Target, a velvet domain-containing protein from Helotiales (possibly one domain of it): MLNLAIHPPSRARPGVVLSMPVAARLTTEYNIFGELNHIWAVATLIHKDSGETLYNQLGGNPTDSAHPLPDTGSADRAYFYFPDLVIHEPGRYRIRITLMRMDYSQASSPDGVVTACEYVDTHSITVESGASTRVRPNAQERSFLRVLRDDGQPVPSF
Starting binder, an 84-residue minibinder: MKVEFEIKLLTFDEDKERLIVEFEKPDGETRKIIVYLDDDGKPVAIVYDEDGNPFSKEELDDIDMRLLAYAFSKFRDIVKILKQ

Modelled complex:
């Protein structure tokens, strides 16, 4: 099951990297250890009011391959990390993280097909000029940021 | 606003019930994405290069991966409208 591990801020400025990175984690409901190189996640921008996917308004790197999580006795097996997302236009949005998989089991295609397996949406983000973007990660987010830092990911200073 | 890809064609083939998206990446490479329903009614997609060769996961770059998510979202929206 796909879940958010680090949440974006509720307010952001247009064209400025989000003051909180976004991270998602994947539990063992999938047998991903044999398929880790076939899995990735994509972040897309969803207009809050219309529900429309806005393909040209989310900047930064909105894709990530699956990263294995250390064996800590947790059910969490992989994470996806988006440290540099940017929303270009003022408005109200959610970010959708979609789990993607390449499936080679299809008899009609030797190269496989892509499946959108599941997704999770963030809370609403209000993007406006002059927005205050002060954020403090909660205890669970701070713990996950430490995991990311130990895995060599870029982590902002708070 | 920077556009990291350009949609050259977006059409829905009602006879075959599939979405066809063609796009151009910033480096000039083109891709074709076809989204359709498999035998179980699940939406799936295949990515082709300009010569019609399908891609493996290792050959997809970050832009291709994002365009796949976009194509699935558009397919869902079209199918929802047609079933009203």
């Amino acid at each position: 099951m796909l879940n958010l591990a680090i949440h974006p801020p509720s307010r952001a400025r247009p064209g400025v990297v989000l003051s909180m990175p976004v991270a998602a984690r994947l539990t063992t409901e999938y047998n991903i250890f044999g398929e880790l190189n076939h899995i990735w996640a994509v972040a897309t921008l969803i207009h809050k009011d219309s529900g429309e996917t806005l393909y040209n308004q989310l900047g930064g790197n909105p894709t990530d391959s699956a990263h294995p999580l250390p064996d800590t006795g947790s059910a969490d097996r992989a994470y996806f990390y988006f440290p540099d997302l940017v929303i270009h236009e003022p408005g109200r949005y959610r970010i959708r993280i979609t789990l993607m998989r390449m499936d080679y089991s299809q008899a009609s295609s030797p190269d496989g097909v892509v499946t959108a397996c599941e997704y999770v949406d963030t809370h609403s983000i209000t993007v406006e000029s002059g927005a205050s973007t002060r954020v403090r990660p909660n205890a669970q987010e701070r713990s996950f940021l430490r995991v990311l830092r130990d895995d060599g990911q870029p982590v902002p200073s708070f | 606003m920077k556009v990291e890809f350009e949609i050259k064609l977006l059409t829905f083939d009602e006879d075959k019930e599939r979405l066809i998206v063609e796009f151009e990446k910033p480096d000039g490479e083109t891709r074709k994405i076809i989204v359709y329903l498999d035998d179980d009614g699940k939406p799936v997609a295949i990515v082709y290069d300009e010569d019609g060769n399908p891609f493996s996961k290792e050959e997809l770059d970050d832009i291709d991966m994002r365009l796949l998510a976009y194509a699935f979202s558009k397919f869902r929206d079209i199918v929802k409208i047609l079933k009203q």

Every structure and every binding outcome here is a computer prediction, and nothing has been measured in the laboratory.

The site on the target is a mostly greasy sheet edged by polar loops. Its strands offer Trp40, Val42, Met100, Val113 and Val114, with Arg96 and Arg101 adding positive charge. Loops bring Thr53, Tyr55, Asn56 and Pro62 on one side and Asp111 on another. The starting binder covers this surface with strand 4 (around Ala45), a loop (around Lys57) and helix 1 (from about Asp62 to Arg76). In each problem below, mutations are made to the parent, the best design so far, and the question is how predicted binding responds.

Candidate 1: positions 69 and 70

Two neighbors on the binder's helix 1 change together: phenylalanine in place of Ala69 and arginine in place of Tyr70. Does the helix still fit the target?

Result: The pair, Phe69 with Arg70, is predicted to be strongly deleterious, and the parent stays. In the parent, Ala69 sits against the target's Val42 and Tyr70 against its Tyr55. The model of the candidate gives no reliable placement, so its new contacts cannot be read. One inference is that a bulky ring and a charge both suit this greasy patch poorly, but the two effects cannot be separated.

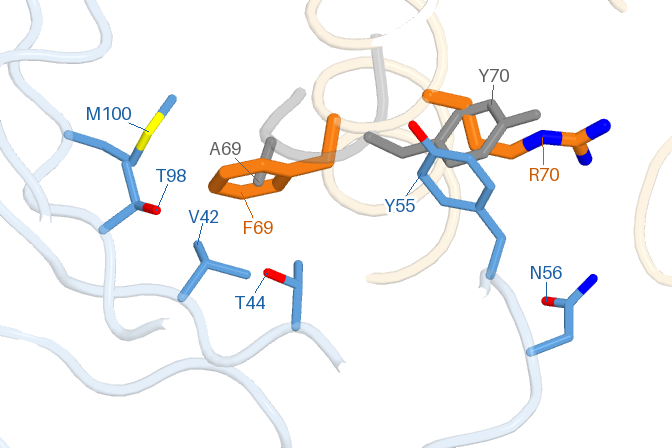
Phenylalanine in place of Ala69 and arginine in place of Tyr70, with old side chains gray, new ones orange, and the target's Val42, Thr44, Tyr55, Asn56, Thr98 and Met100 blue. These views use one predicted model apiece and draw its polar contacts as dashes; a bond that most other predictions lack is treated as absent in the text.

Candidate 2: position 55

Phe55 lies in a binder loop, at the fringe of the interface. What does asparagine in place of Phe55 do?

Result: Asparagine at position 55 is computed to be highly unfavorable, so the parent is kept. Phe55 makes only glancing contact with the target's Met102 and Asp111, and the candidate's pose is too uncertain to interpret. The change swaps a large greasy ring for a small polar group, yet such slight contacts do not explain so large a loss.

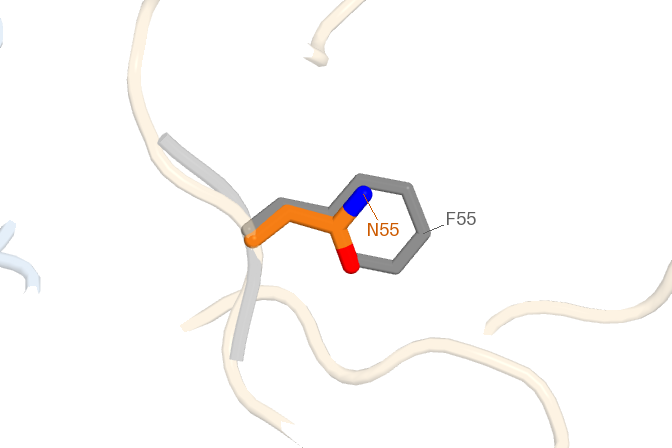
Asparagine in place of Phe55, laid onto the parent's pose, with no target residue close enough to be drawn.

Candidate 3: position 45

Ala45 is on the binder's strand 4, which runs beside a target strand. How does glycine in place of Ala45 fare?

Result: With glycine here, the modelled interface deteriorates severely, and the parent does not change. Ala45 pairs backbone to backbone with the target's Val114 through a hydrogen bond. Glycine could in principle offer the same backbone, but no trustworthy pose emerges. Its extra flexibility may weaken the strand, though that is only an inference.

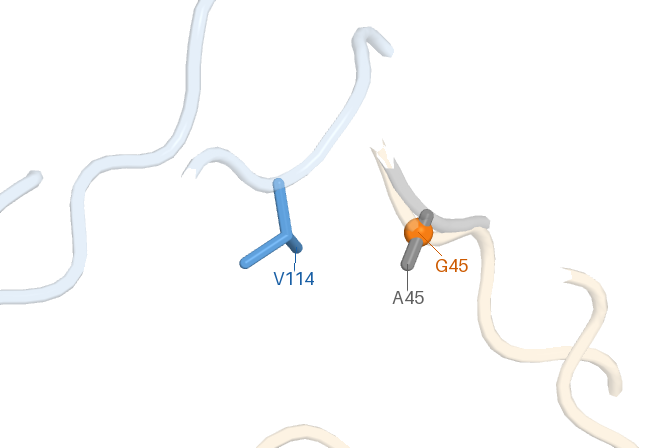
Glycine in place of Ala45, laid onto the parent's pose, with the target's Val114.

Candidate 4: position 45, a longer side chain

If the same strand position receives a long, greasy side chain, methionine in place of Ala45, is it accepted?

Result: Methionine at position 45 is predicted to be very damaging, and the parent again remains. The residue it replaces holds the backbone hydrogen bond to the target's Val114, and the candidate's own arrangement cannot be modelled with confidence. Methionine is much larger than alanine, so crowding between the strands is a plausible cause.

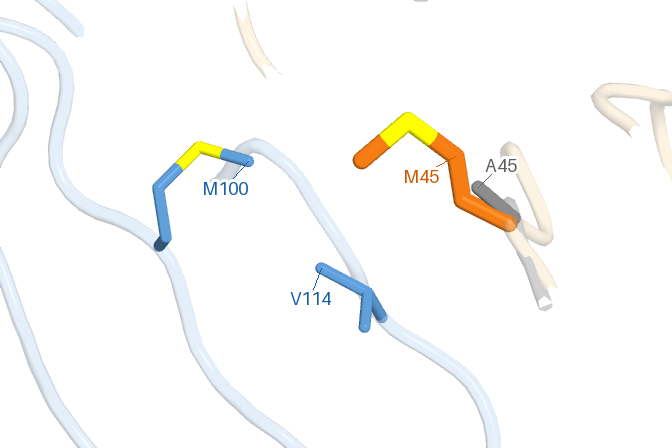
Methionine in place of Ala45, laid onto the parent's pose, with the target's Met100 and Val114.

Candidate 5: positions 54 and 69

One mutation is in a loop, glutamate in place of Pro54; the other is on helix 1, glycine in place of Ala69. Can the binder absorb both?

Result: Predicted binding is greatly reduced by Glu54 and Gly69 together, so neither is carried forward. Pro54 rests against the target's Asp111, and Ala69 against its Val42. The new contacts are unknown because the pose is unreliable. Glutamate would bring negative charge toward Asp111, which may hurt, but the share of each mutation is unknown.

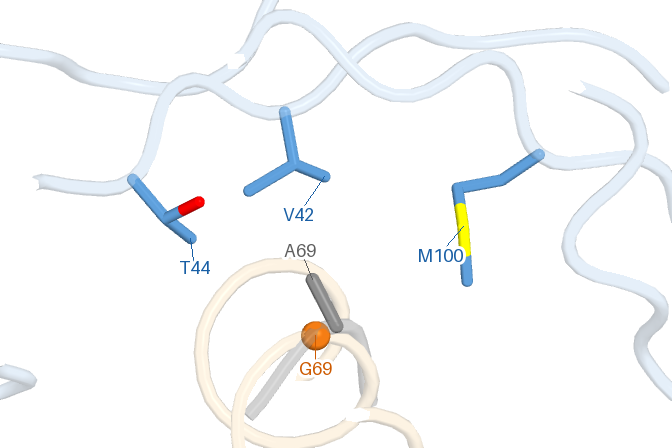
Glycine in place of Ala69, laid onto the parent's pose, with the target's Val42, Thr44 and Met100.

Candidate 6: position 62

Asp62 stands near the start of helix 1, facing the target's Thr63. What follows from phenylalanine in place of Asp62?

Result: Phenylalanine at position 62 is predicted to be beneficial, and this candidate becomes the parent. Asp62 both hydrogen-bonds to and touches the target's Thr63; Phe62 gives up the hydrogen bond and keeps the packing. The inference is that a greasy side chain is worth more at this spot than a charged one with a single polar contact.

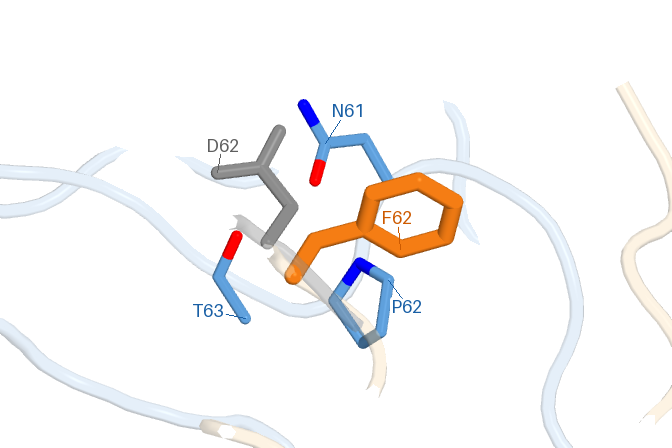
Phenylalanine in place of Asp62, with the target's Asn61, Pro62 and Thr63.

Candidate 7: positions 5 and 73

Isoleucine in place of Phe5 changes a loop near the binder's start, while aspartate in place of Ser73 changes helix 1. Do they help or hinder?

Result: Ile5 and Asp73 together are computed to be favorable, and both enter the new parent. Ile5 still packs against the target's Tyr55, and its backbone now hydrogen-bonds to Asn56. Asp73 keeps Ser73's hydrogen bond and contact with the target's Thr53 and adds a salt bridge to Arg96. Opposite charges make that last gain easy to understand, but the pair was tested only as a unit.

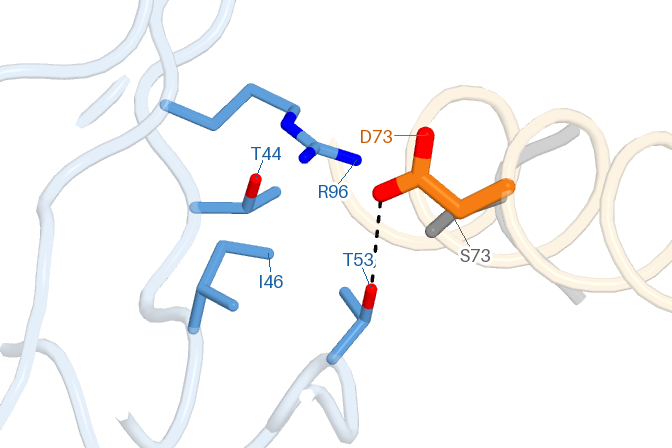
Aspartate in place of Ser73, with the target's Thr44, Ile46, Thr53 and Arg96.

Candidate 8: position 8

Lys8 is on the binder's strand 1 and has no lasting contact with the target. Does leucine in place of Lys8 matter?

Result: Leucine at position 8 is predicted to be neutral, so the parent is retained. The new side chain does not reach the target either. Elsewhere, the binder's Leu67 loses its packing against the target's Tyr55, with no clear cost. A position away from the interface would be expected to have little direct effect.

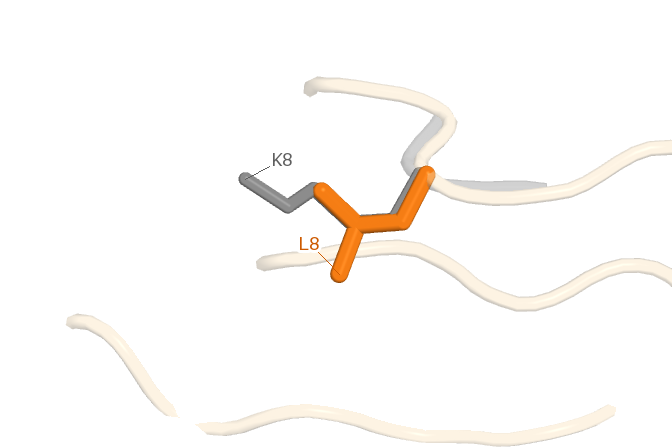
Leucine in place of Lys8, with no target residue close enough to be drawn.

Candidate 9: position 45 revisited

Glycine in place of Ala45 returns, now on a parent that carries Ile5, Phe62 and Asp73. Does the new background change the answer?

Result: Glycine at position 45 is again computed to be highly unfavorable, and the parent stands. As before, Ala45 has a backbone hydrogen bond to the target's Val114, and the glycine version yields no dependable pose. The added flexibility of glycine remains a possible reason, and the improved background does not compensate.

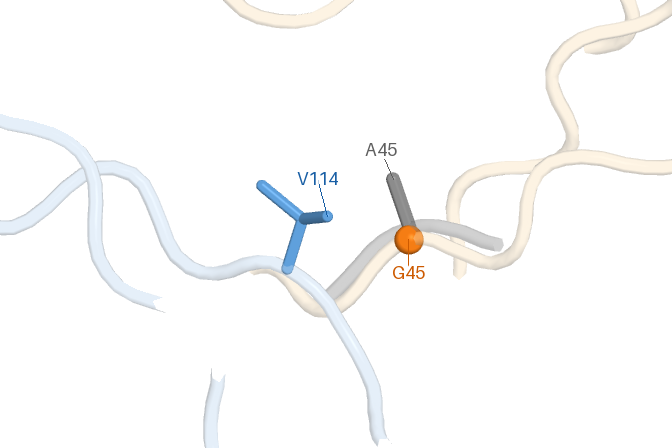
Glycine in place of Ala45 on the later parent, laid onto that parent's pose, with the target's Val114.

Candidate 10: positions 2, 3, 62 and 66

Four mutations arrive at once: methionine in place of Lys2 and threonine in place of Val3, both near the binder's start, then methionine in place of Phe62 and glutamate in place of Arg66, both on helix 1. What is the net effect?

Result: The modelled interface improves with Met2, Thr3, Met62 and Glu66, and all four pass into the new parent. Lys2 gives up a backbone hydrogen bond and packing at the target's His88, and Val3 a faint touch on Asn56; neither replacement makes steady contact. Phe62, which only grazes Thr63 in this parent, gives way to Met62, which packs on the target's Asn61 and Pro62. Arg66 hydrogen-bonds to the backbone of Tyr55, whereas Glu66 does so to the backbone of Asn56 and still packs on Tyr55. Leu67 loses its contact with Tyr55. Better packing by flexible, greasy Met62 may contribute, but no single mutation can be credited.

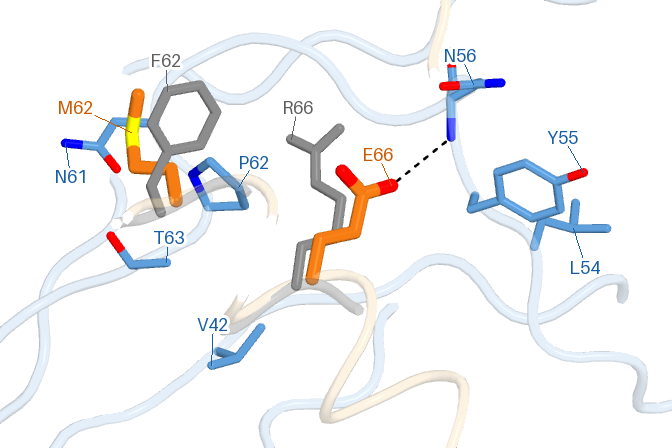
Glutamate in place of Arg66 and methionine in place of Phe62, with the target's Val42, Leu54, Tyr55, Asn56, Asn61, Pro62 and Thr63.

Candidate 11: position 69 alone

Ala69 on helix 1 changes by itself this time. Is there room for valine in place of Ala69?

Result: Valine at position 69 is predicted to be tolerated, with binding about the same, and the parent is not replaced. Ala69 touches only the target's Val42; Val69 reaches Val42, Thr44, Thr98 and Met100. Phe72 also gains Met100, but Leu60 loses Trp40 and Leu68 loses Met100. The gains and losses may roughly cancel.

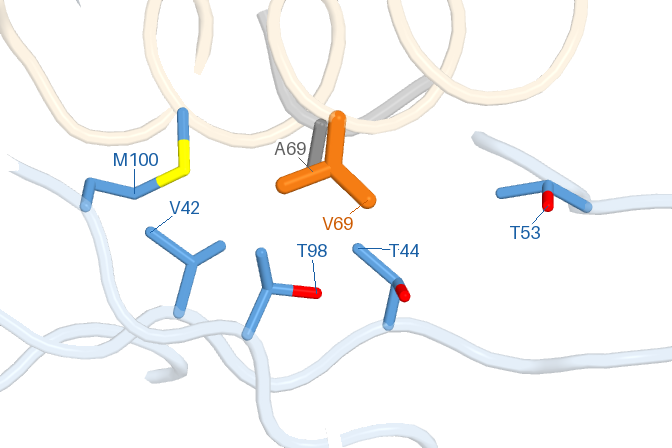
Valine in place of Ala69, with the target's Val42, Thr44, Thr53, Thr98 and Met100.

Candidate 12: position 70 alone

Tyr70 is next along helix 1. How much rests on its ring when alanine in place of Tyr70 is the only mutation?

Result: Alanine at position 70 is predicted to be severely deleterious, leaving the parent as it was. Tyr70 packs on the target's Thr53 and Tyr55, while Ala70 merely brushes Thr44 and Thr53. Ile5 also loses its backbone hydrogen bond to Asn56, and a new contact between Phe72 and Met100 does not make up for it. The likely reason is the loss of a large aromatic surface.

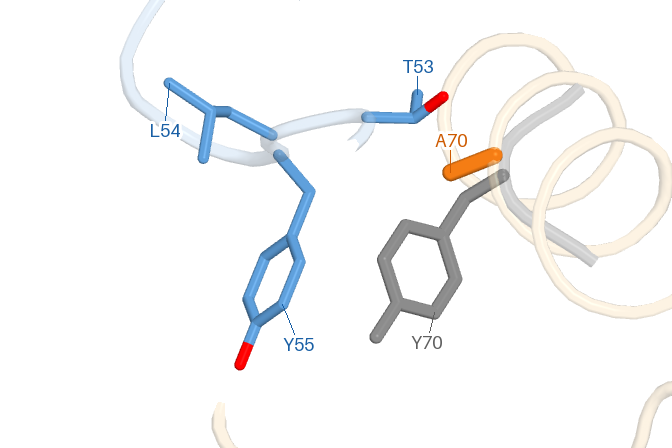
Alanine in place of Tyr70, with the target's Thr53, Leu54 and Tyr55.

Candidate 13: positions 45, 65, 69 and 73

Threonine in place of Ala45 alters strand 4, while asparagine in place of Met65, glycine in place of Ala69 and glutamate in place of Asp73 alter helix 1. Can the interface survive all four?

Result: Thr45, Asn65, Gly69 and Glu73 are together predicted to be very damaging, and the parent holds. At stake are Ala45's backbone hydrogen bond to Val114, Met65's packing on Trp40 and Thr63, Ala69's contact with Val42, and Asp73's links to Thr53 and Arg96, all on the target. No confident pose shows which are lost. Polar Asn65 is a poor match for Trp40, but blame cannot be divided.

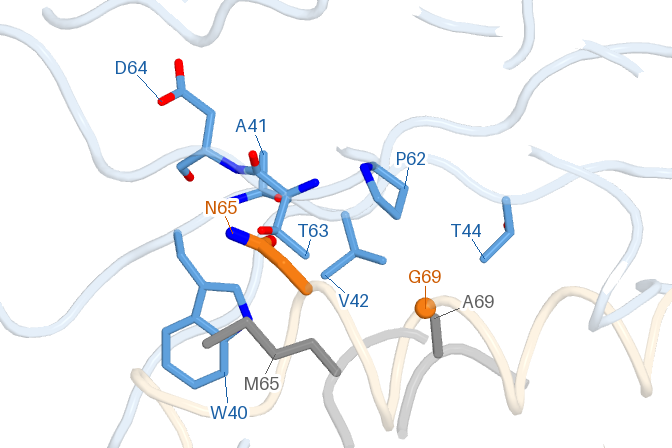
Asparagine in place of Met65 and glycine in place of Ala69, laid onto the parent's pose, with the target's Trp40, Ala41, Val42, Thr44, Pro62, Thr63 and Asp64.

Candidate 14: positions 65, 69, 70 and 73

Helix 1 is altered at four places: valine in place of Met65, leucine in place of Ala69, serine in place of Tyr70 and glutamine in place of Asp73. What becomes of its grip?

Result: Predicted binding is sharply reduced by Val65, Leu69, Ser70 and Gln73, so the parent is unchanged. Val65 swaps the target's Thr63 for Val42 while keeping Trp40, and Leu69 adds Met100 to Val42. Ser70 keeps Tyr55, with a backbone hydrogen bond, but loses Thr53. Gln73 loses every steady contact, including the salt bridge to Arg96, as a neutral side chain must. Ile5, Ile7 and Asp38 also lose contacts, and Lys42 gains one with Thr115. The combined result does not rank the four.

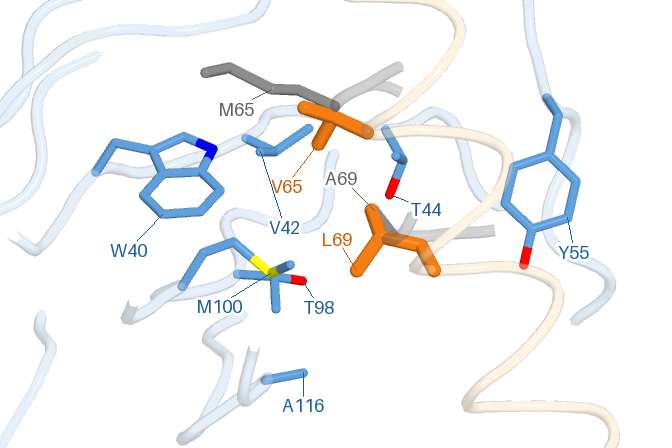
Leucine in place of Ala69 and valine in place of Met65, with the target's Trp40, Val42, Thr44, Tyr55, Thr98, Met100 and Ala116.

Candidate 15: positions 58 and 60

In the loop before helix 1, glutamine in place of Glu58 joins tryptophan in place of Leu60. Does a bigger ring improve the loop?

Result: Gln58 and Trp60 are together computed to be unfavorable, and the parent keeps Glu58 and Leu60. Glu58 had only a faint touch on the target's Tyr104, which disappears. Leu60 packs on Trp40; Trp60 moves to Met102 and Val114. New contacts form through Pro43, Val44 and Asp64, but Ile5 and Asp38 lose hydrogen bonds and Lys57 loses Asn37. The larger ring may disturb its surroundings, though the pair is not separated.

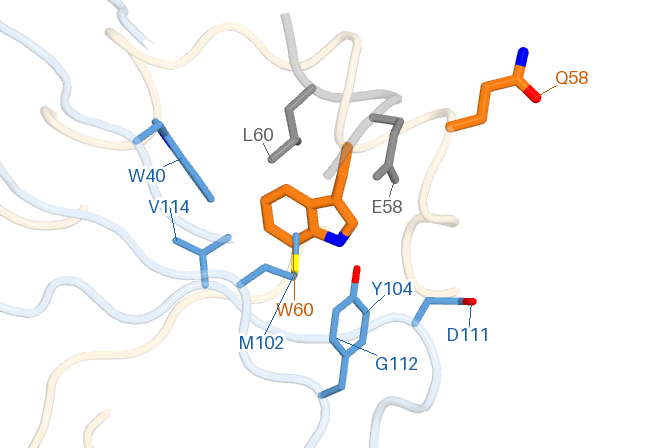
Tryptophan in place of Leu60 and glutamine in place of Glu58, with the target's Trp40, Met102, Tyr104, Asp111, Gly112 and Val114.

What the predictions favor

The best design overall is candidate 10, which is predicted to bind far better than the start. It carries Met2, Thr3, Ile5, Met62, Glu66 and Asp73.

Final binder: MMTEIEIKLLTFDEDKERLIVEFEKPDGETRKIIVYLDDDGKPVAIVYDEDGNPFSKEELDMIDMELLAYAFDKFRDIVKILKQ

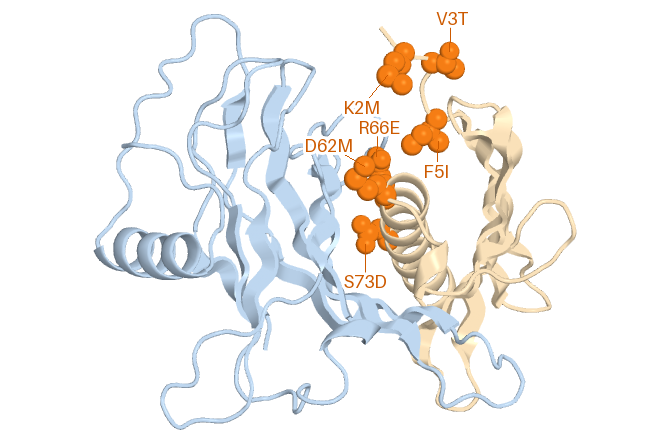
The whole final complex, with the target pale blue, the binder pale orange, and the side chains that differ from the start shown as orange spheres.

For this target, the predictions favor a binder whose helix 1 is greasy where it meets the sheet and negatively charged where it meets Arg96. Position 70 wants a large aromatic side chain against Tyr55: alanine alone fails badly, and arginine and serine fail in groups. Position 69 accepts alanine or valine; phenylalanine, leucine and glycine appear only in failing groups, so their own effects are uncertain. Position 62 favors a greasy side chain over aspartate, clearly for phenylalanine and less certainly for methionine. Aspartate at position 73 can pair with Arg96, and glutamate at 66 can reach the Asn56 backbone, but each arrived with other mutations.

On strand 4, alanine at position 45 is best left alone, since glycine and methionine each fail by themselves. Phe55 is also worth keeping, although its contacts do not show why. Leu60 and Met65 suit the surface around Trp40, and their replacements lose only in company. What to avoid, then, is trimming Tyr70, resizing Ala45 or making Phe55 polar. Bringing negative charge toward Asp111 is a more tentative warning.